The target was the HTH-type transcriptional repressor YtrA from Actinomycetota.

Target sequence: MIHFTVSPSSGVPPYLQLVHQVEQAIRLGHLTRGDRLPTVKEVARMVAVNPNTVLKAYRELEHKGLAQGRPGRGTFVAAEAADPVPEARLRELQDSLAGWIRSARAAGLDADGMTGLFTAALTDTTSKGDDV

Starting nanobody (the binder, numbered sequentially along its chain): QVQLQESGGGLVQAGGSLRLSCAASGYLSSDYLMGWYRQAPGKEREFVAAISWEGSTWYADSVKGRFTISRDNAKNTVYLQMNSLKPEDTAVYYCAALNESDINDEYWGQGTQVTVSS

Here is the predicted structure of the unmutated complex.
């Protein structure tokens, strides 16, 4: 069961603090699709907030697609953990690489030359020097 | 299918007392948190007090020690005893039944006016 905390002095409304904690738990894999969230009553007691604050948080999570209420059964996590490379983003990277390969061939590199250049770019001291 | 009807509002002098009642028509399971909320002119609706079927209570800090929520499960009624009333307590008071097992299942009353004169 997720353990919530609420800071009255944070400047962030309490309901949004609850939303952020669920988002982070999903991101880190501590909550996974199908996990049951604590009841409104349980959370309100746990963090000493009014029950309406918890309902507001849970409704916001449902609006974001991160949770789903199941009548008579409670509220469940509806999203998967982690940020895998989205399929569209992966296709963009593949297309960019295909363009690079065409340019490298036009410049006279064969497969070994392209492999060498790519490997060098991954380990390039200049690339390390660009890290902040 | 559930209707909530508030009663007991009115005009009272500062320092006085009022008792609000909220009667529910129809069935409310033990999954419902009963509560009171209020809205002053020009302000957002705010939480006042809530009570579970088992008798657990929650209060807003602004009313702790002055207000007492209770319920009579045989009468299907929730009460708010308001003592030591202040002009700042002036608002429309709403009764609510909020289903903790179904976050989209809620009922609200029409509201009753409480006016505290200085």
């Amino acid at each position: 069961m997720i353990h919530f905390t609420v800071s009255p002095s944070s400047g962030v409304p309490p309901y949004l603090q609850l939303v952020h904690q669920v988002e982070q738990a999903i991101r880190l894999g501590h909550l996974t699709r199908g996990d049951r969230l604590p009841t409104v009553k349980e959370v309100a007691r746990m963090v000493a907030v009014n029950p309406n604050t918890v309902l507001k948080a849970y409704r916001e999570l449902e609006h974001k697609g991160l949770a789903q209420g199941r009548p008579g059964r409670g509220t469940f996590v509806a999203a998967e953990a982690a940020d895998p490379v989205p399929e569209a983003r992966l296709r963009e990277l593949q297309d960019s690489l295909a363009g690079w390969i065409r340019s490298a061939r036009a410049a006279g590199l064969d497969a070994d030359g392209m492999t060498g250049l790519f490997t060098a770019a991954l380990t390039d001291t200049t690339s390390k020097g660009d890290d902040v | 299918q559930v209707q909530l009807q508030e009663s007991g509002g009115g005009l009272v002098q500062a320092g006085g007392s009022l008792r609000l009642s909220c009667a529910a028509s129809g069935y409310l399971s033990s999954d419902y948190l009963m509560g009171w909320y209020r809205q002053a002119p020009g302000k957002e609706r705010e939480f006042v007090a809530a009570i579970s079927w088992e008798g657990s209570t929650w209060y807003a800090d602004s009313v702790k020690g002055r207000f007492t929520i209770s319920r009579d499960n045989a009468k299907n009624t929730v009460y708010l005893q308001m003592n030591s009333l202040k002009p700042e307590d002036t608002a429309v008071y709403y009764c609510a039944a909020l289903n903790e097992s179904d976050i989209n299942d809620e009922y609200w009353g029409q509201g009753t006016q409480v006016t505290v004169s200085s």

All structures and outcomes here were computational predictions, and none was measured in an experiment.

Trial 1 made I103V in the binder's CDR3, a mutation predicted to be harmless. Isoleucine had rested against the target's helical residues L55, Y58, R59 and E62, with a backbone hydrogen bond to R59. Valine, also branched and hydrophobic but one carbon smaller, kept all of this. The binder's S101 lost contact with target G72, at no apparent cost. The starting design remained the current lead.

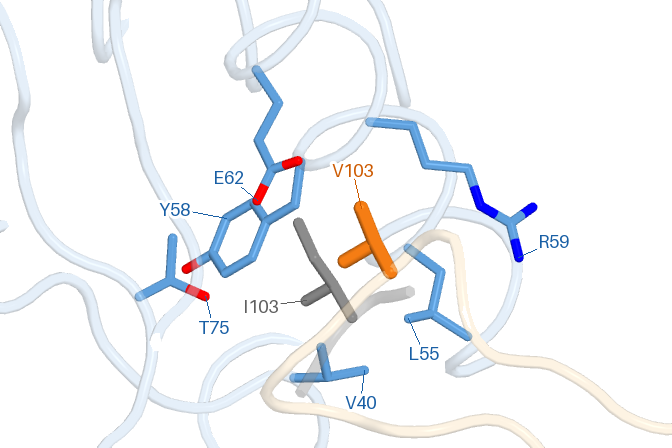
I103V is shown with the old side chain in gray, the new one in orange and target residues, including L55, Y58, R59 and E62, in blue. Each close-up shows one of several predicted models, with close polar atoms joined by dashes; a bond that most other predictions lack is treated as absent in the text.

L98F, also in CDR3, was predicted to be harmless in trial 2. Leucine and phenylalanine both lay against target L55. The aromatic ring apparently fitted and served the same hydrophobic role, but it found no new partner. The current lead kept L98.

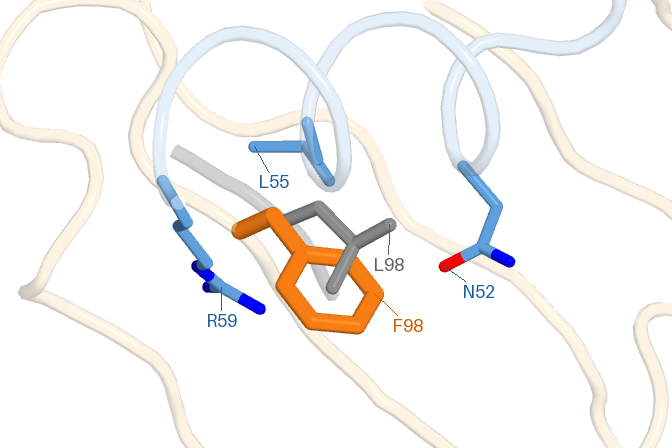
L98F is shown with target N52, L55 and R59.

Trial 3 tested S52P in CDR2, and the prediction was that it would be harmful. The binder's serine had only grazed target K41, yet with proline the complex could not be modelled reliably. So faint a contact hardly explained the result. Proline restricts the backbone and removes an amide hydrogen, so it may have distorted the loop. S52 was retained.

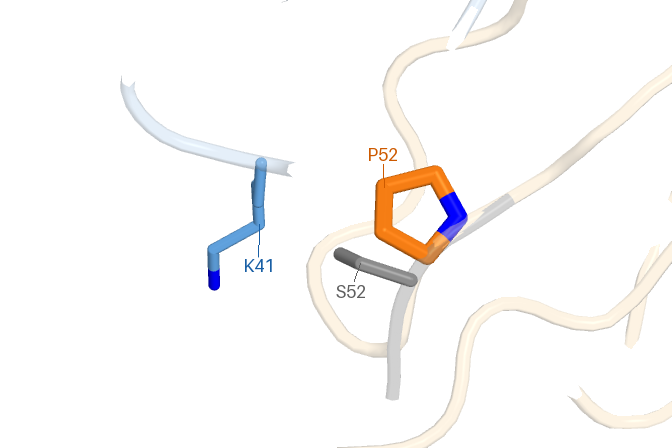
S52P is shown beside target K41.

In trial 4, the CDR2 mutation S56D was predicted to be helpful. Serine had formed a hydrogen bond with R45 on a target helix, and aspartate turned this into a salt bridge. Pairing the positively charged arginine with a negative charge probably accounted for the gain. The S56D design became the current lead.

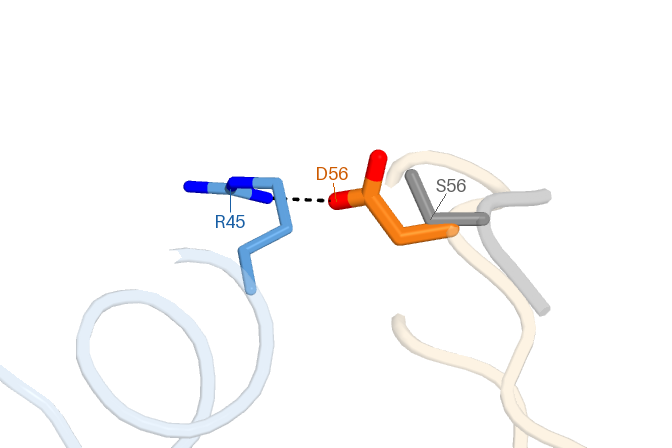
S56D is shown beside target R45.

Trial 5 shortened another CDR2 side chain with E54D, which was predicted to be harmless. Both glutamate and aspartate formed a salt bridge with target K41, suggesting that the flexible lysine could meet an acid of either length. A backbone hydrogen bond between binder S101 and target G72 disappeared without a clear penalty. The current lead kept E54.

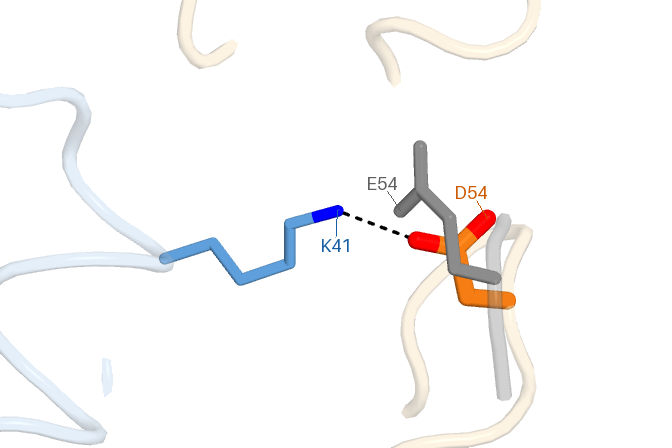
E54D is shown beside target K41.

D102E, the CDR3 mutation of trial 6, was predicted to be very harmful. Aspartate had sat against P71 in a target loop, whereas the glutamate variant could not be placed on the target with confidence. Since the charge was unchanged, the extra length was the likely problem, although no dependable structure was available to show why. D102 stayed.

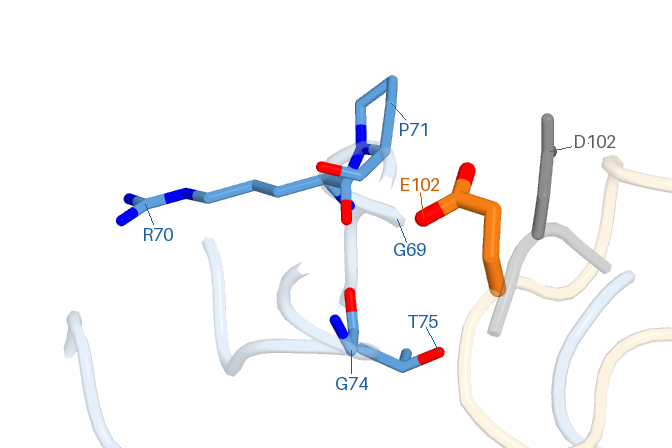
D102E is shown with target R70, P71, G74 and T75.

Trial 7 introduced I103A and was predicted to be harmful. In the current lead, isoleucine touched target L55, Y58 and R59. Alanine no longer reached L55, though it kept the other contacts and added a backbone hydrogen bond to target E62. Nearby, binder S101 lost its contact with target G72 and its backbone hydrogen bonds to G72 and G74, while settling against G74. Binder D102 also came close to the like-charged target E62. A methyl group was probably too small to cover the helix and hold the loop in place, and the mutation was dropped.

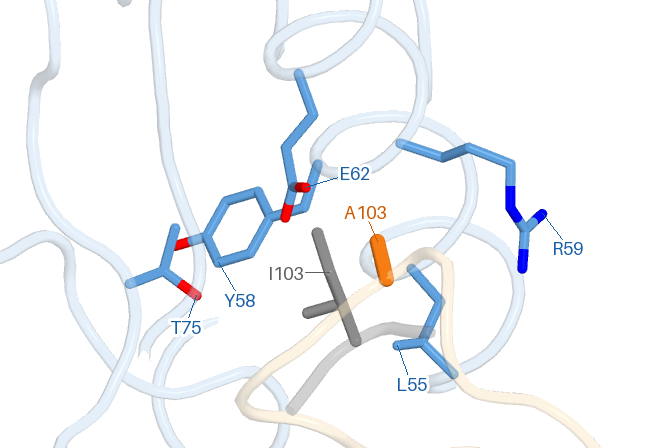
I103A is shown with target L55, Y58, R59 and E62.

For trial 8, E100V in CDR3 was predicted to be very harmful. Glutamate had lain against target V40 and K41, made hydrogen bonds to T39 and the K41 backbone, and formed a salt bridge with K41. With valine, no trustworthy binding arrangement emerged. A short nonpolar side chain can supply neither hydrogen bonds nor charge, so the mutation probably removed an anchor of the interface. E100 was kept.

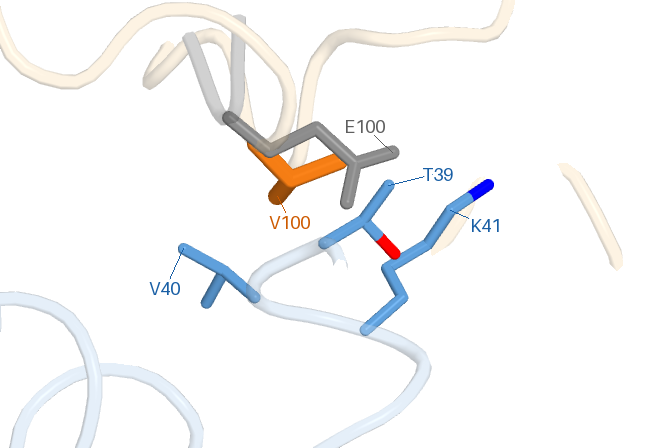
E100V is shown with target T39, V40 and K41.

Trial 9 moved to CDR1 with L33I, predicted to be helpful. Leucine had touched target V40 and P51, while isoleucine touched K41 and P51. The two side chains have the same size and similar hydrophobicity, and this small shift in contacts did not clearly explain the gain. Branching closer to the backbone may have given a better fit beside P51. The current lead now carried L33I+S56D.

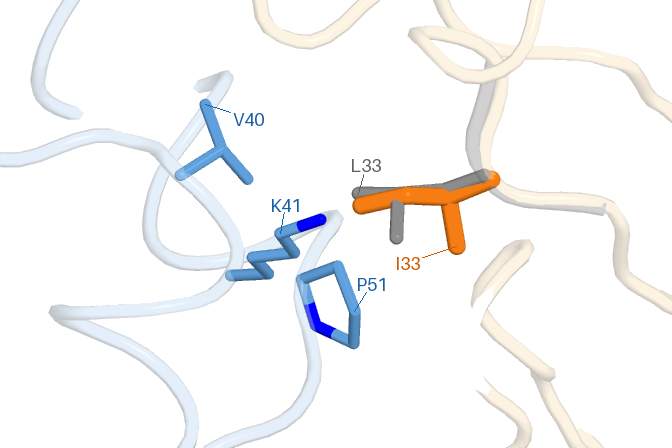
L33I is shown with target V40, K41 and P51.

The charge reversal E100K in trial 10 was predicted to be very harmful. Where glutamate had engaged target T39, V40 and K41, lysine left the model unable to settle on a convincing complex. It would have brought a positive charge up to K41 and could not have accepted the same hydrogen bonds. Together with the valine result, this suggested that the site needed the carboxylate, since a long, charged side chain was not enough. The current lead was unchanged.

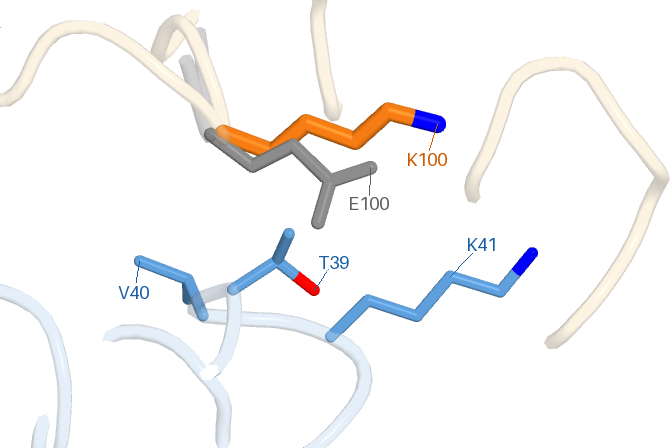
E100K is shown with target T39, V40 and K41.

Trial 11 placed S101I in CDR3, where it was predicted to be helpful. Serine had touched only target G72, while isoleucine spread across T39, G72 and R73. Its neighbours in the binder also gained hydrogen bonds to the target backbone, E100 to V40 and D102 to G72. The larger hydrophobic side chain probably filled space between the two target loops and seated this stretch of CDR3 more snugly. L33I+S56D+S101I became the current lead.

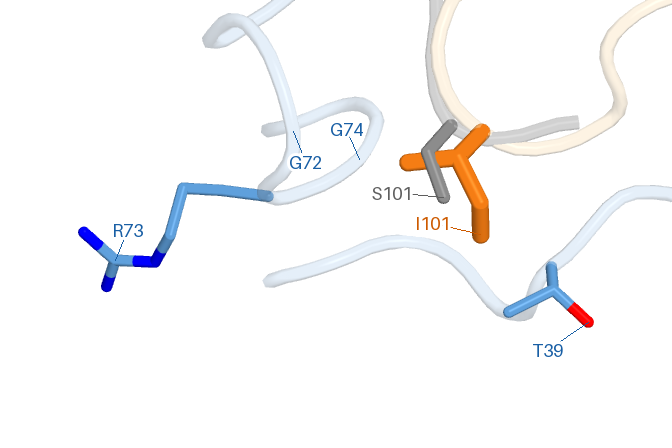
S101I is shown with target T39, G72, R73 and G74.

I33Y was predicted to be very harmful in trial 12. In the current lead, isoleucine touched only target P51, and tyrosine kept that contact while adding V40. No lost contact accounted for the decline. The bulky ring and its polar hydroxyl may have fitted poorly in a spot better suited to a compact aliphatic side chain. I33 remained.

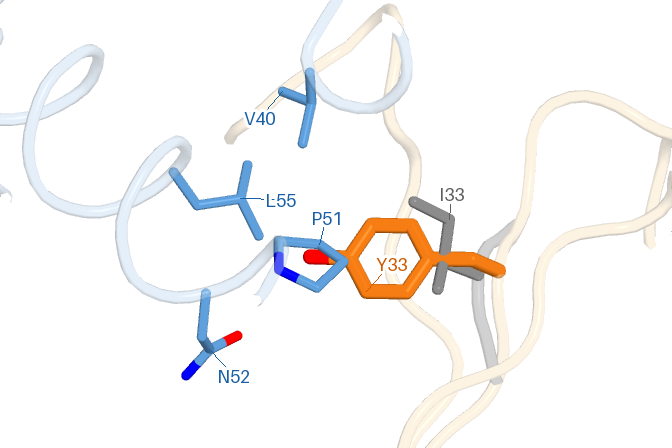
I33Y is shown with target V40, P51, N52 and L55.

Trial 13 tried I103S, another mutation predicted to be very harmful. Isoleucine had covered target L55, Y58, R59 and E62, but the serine variant gave only an uncertain placement. Small and polar, serine probably offered too little to the leucine, the tyrosine ring and the nonpolar stems of the charged residues there. It was not carried forward.

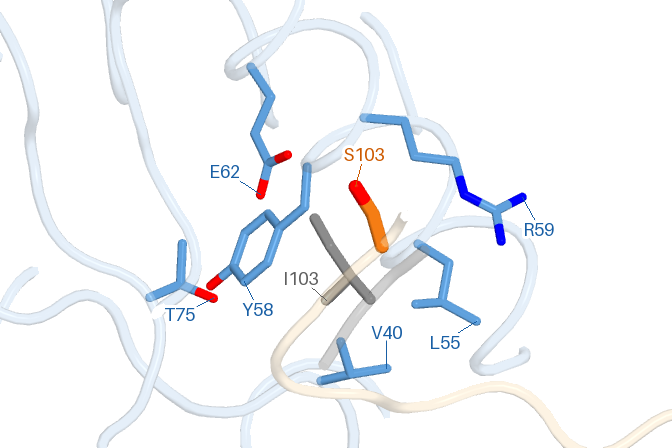
I103S is shown with target L55, Y58, R59 and E62.

In trial 14, I103Y was predicted to be very harmful as well. Tyrosine preserved all of isoleucine's contacts and also reached T75 on a target strand, forming a hydrogen bond with it. However, binder I101 moved off target T39 and G72 and onto G74, and binder D102 lost its hydrogen bond to the G72 backbone. The large ring seemed to gain its own contacts by displacing the neighbouring part of CDR3. The current lead kept I103.

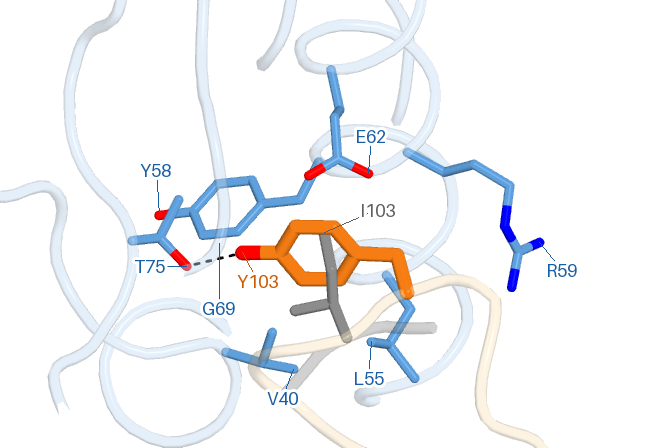
I103Y is shown with target L55, Y58, R59, E62 and T75.

Trial 15 examined D56N, and it was predicted to be harmful. Aspartate had lain against target R45 and formed a salt bridge with it, whereas asparagine made only glancing contact. Asparagine is nearly the same shape but neutral, so this supported the idea that charge was behind the earlier gain over serine. D56 was retained.

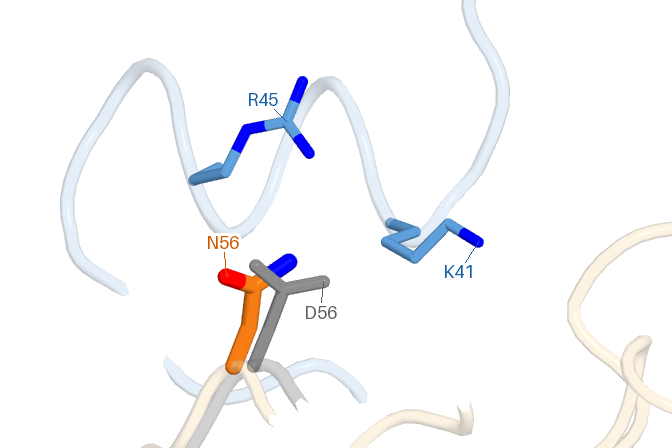
D56N is shown with target K41 and R45.

With I103M, trial 16 gave a change predicted to be harmful. Methionine kept the contacts with target Y58, R59 and E62 and the backbone hydrogen bond to R59, but it gave up L55 and reached T75 instead. Binder D102 again lost its hydrogen bond to the target's G72 backbone. Hydrophobicity alone was evidently insufficient, and the long, unbranched chain probably fitted less well than isoleucine or valine. The mutation was set aside.

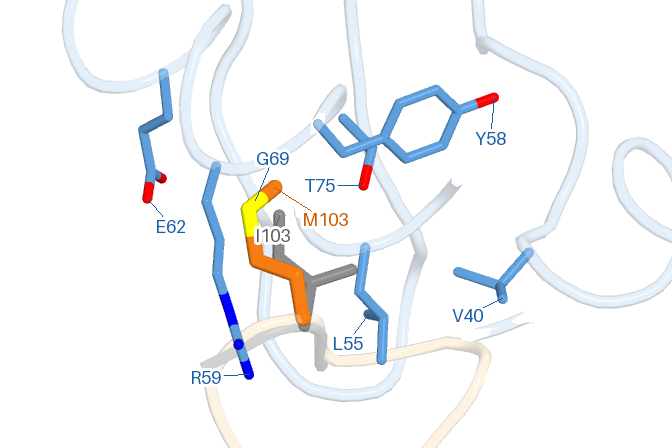
I103M is shown with target L55, Y58, R59, E62 and T75.

The best design overall was L33I+S56D+S101I. It was predicted to be far better than the starting nanobody, although its modelled interface was only moderately confident.

Final sequence: QVQLQESGGGLVQAGGSLRLSCAASGYLSSDYIMGWYRQAPGKEREFVAAISWEGDTWYADSVKGRFTISRDNAKNTVYLQMNSLKPEDTAVYYCAALNEIDINDEYWGQGTQVTVSS

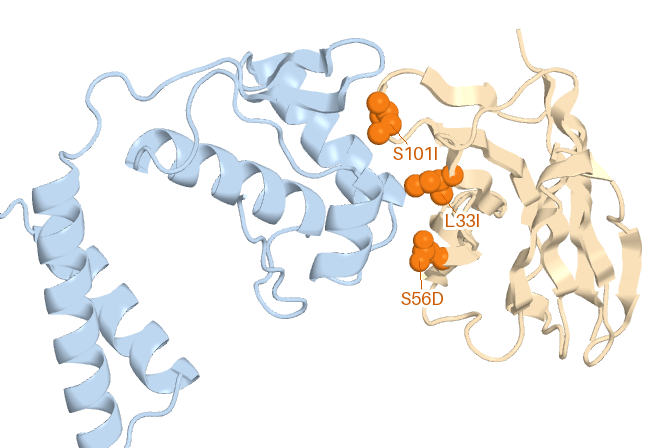
The whole final complex is shown with the target in pale blue, the binder in pale orange and the side chains that differ from the start as orange spheres.

Taken together, the predictions favored a binder that met the target's K41 and R45 with acidic side chains. Binder E100 appeared central, pairing with K41 while hydrogen bonding to T39 and the nearby target backbone. Aspartate at binder position 56 suited R45 better than neutral serine or asparagine, and either acid served at position 54.

The predictions also favored branched aliphatic side chains at several binder positions: isoleucine at 33 against target P51, isoleucine at 101 across target T39, G72 and R73, and isoleucine or valine at 103 against target L55, Y58, R59 and E62. Binder position 98 accepted leucine or phenylalanine beside target L55, while position 102 preferred the shorter acid, aspartate, beside target P71 and G72. The rest of the modelled interface was never varied. There, binder Y37, F47, A50 and W58 covered target A44 and N50 to N52, binder N104 hydrogen bonded to target E62, and binder E106 paired with target R59.

On the binder, the predictions argued against removing the negative charge at 56 or 100, lengthening the acid at 102, and placing proline at 52 or tyrosine at 33. At 103, they disfavored side chains that were much smaller, polar, unbranched or aromatic, even those that added contacts of their own.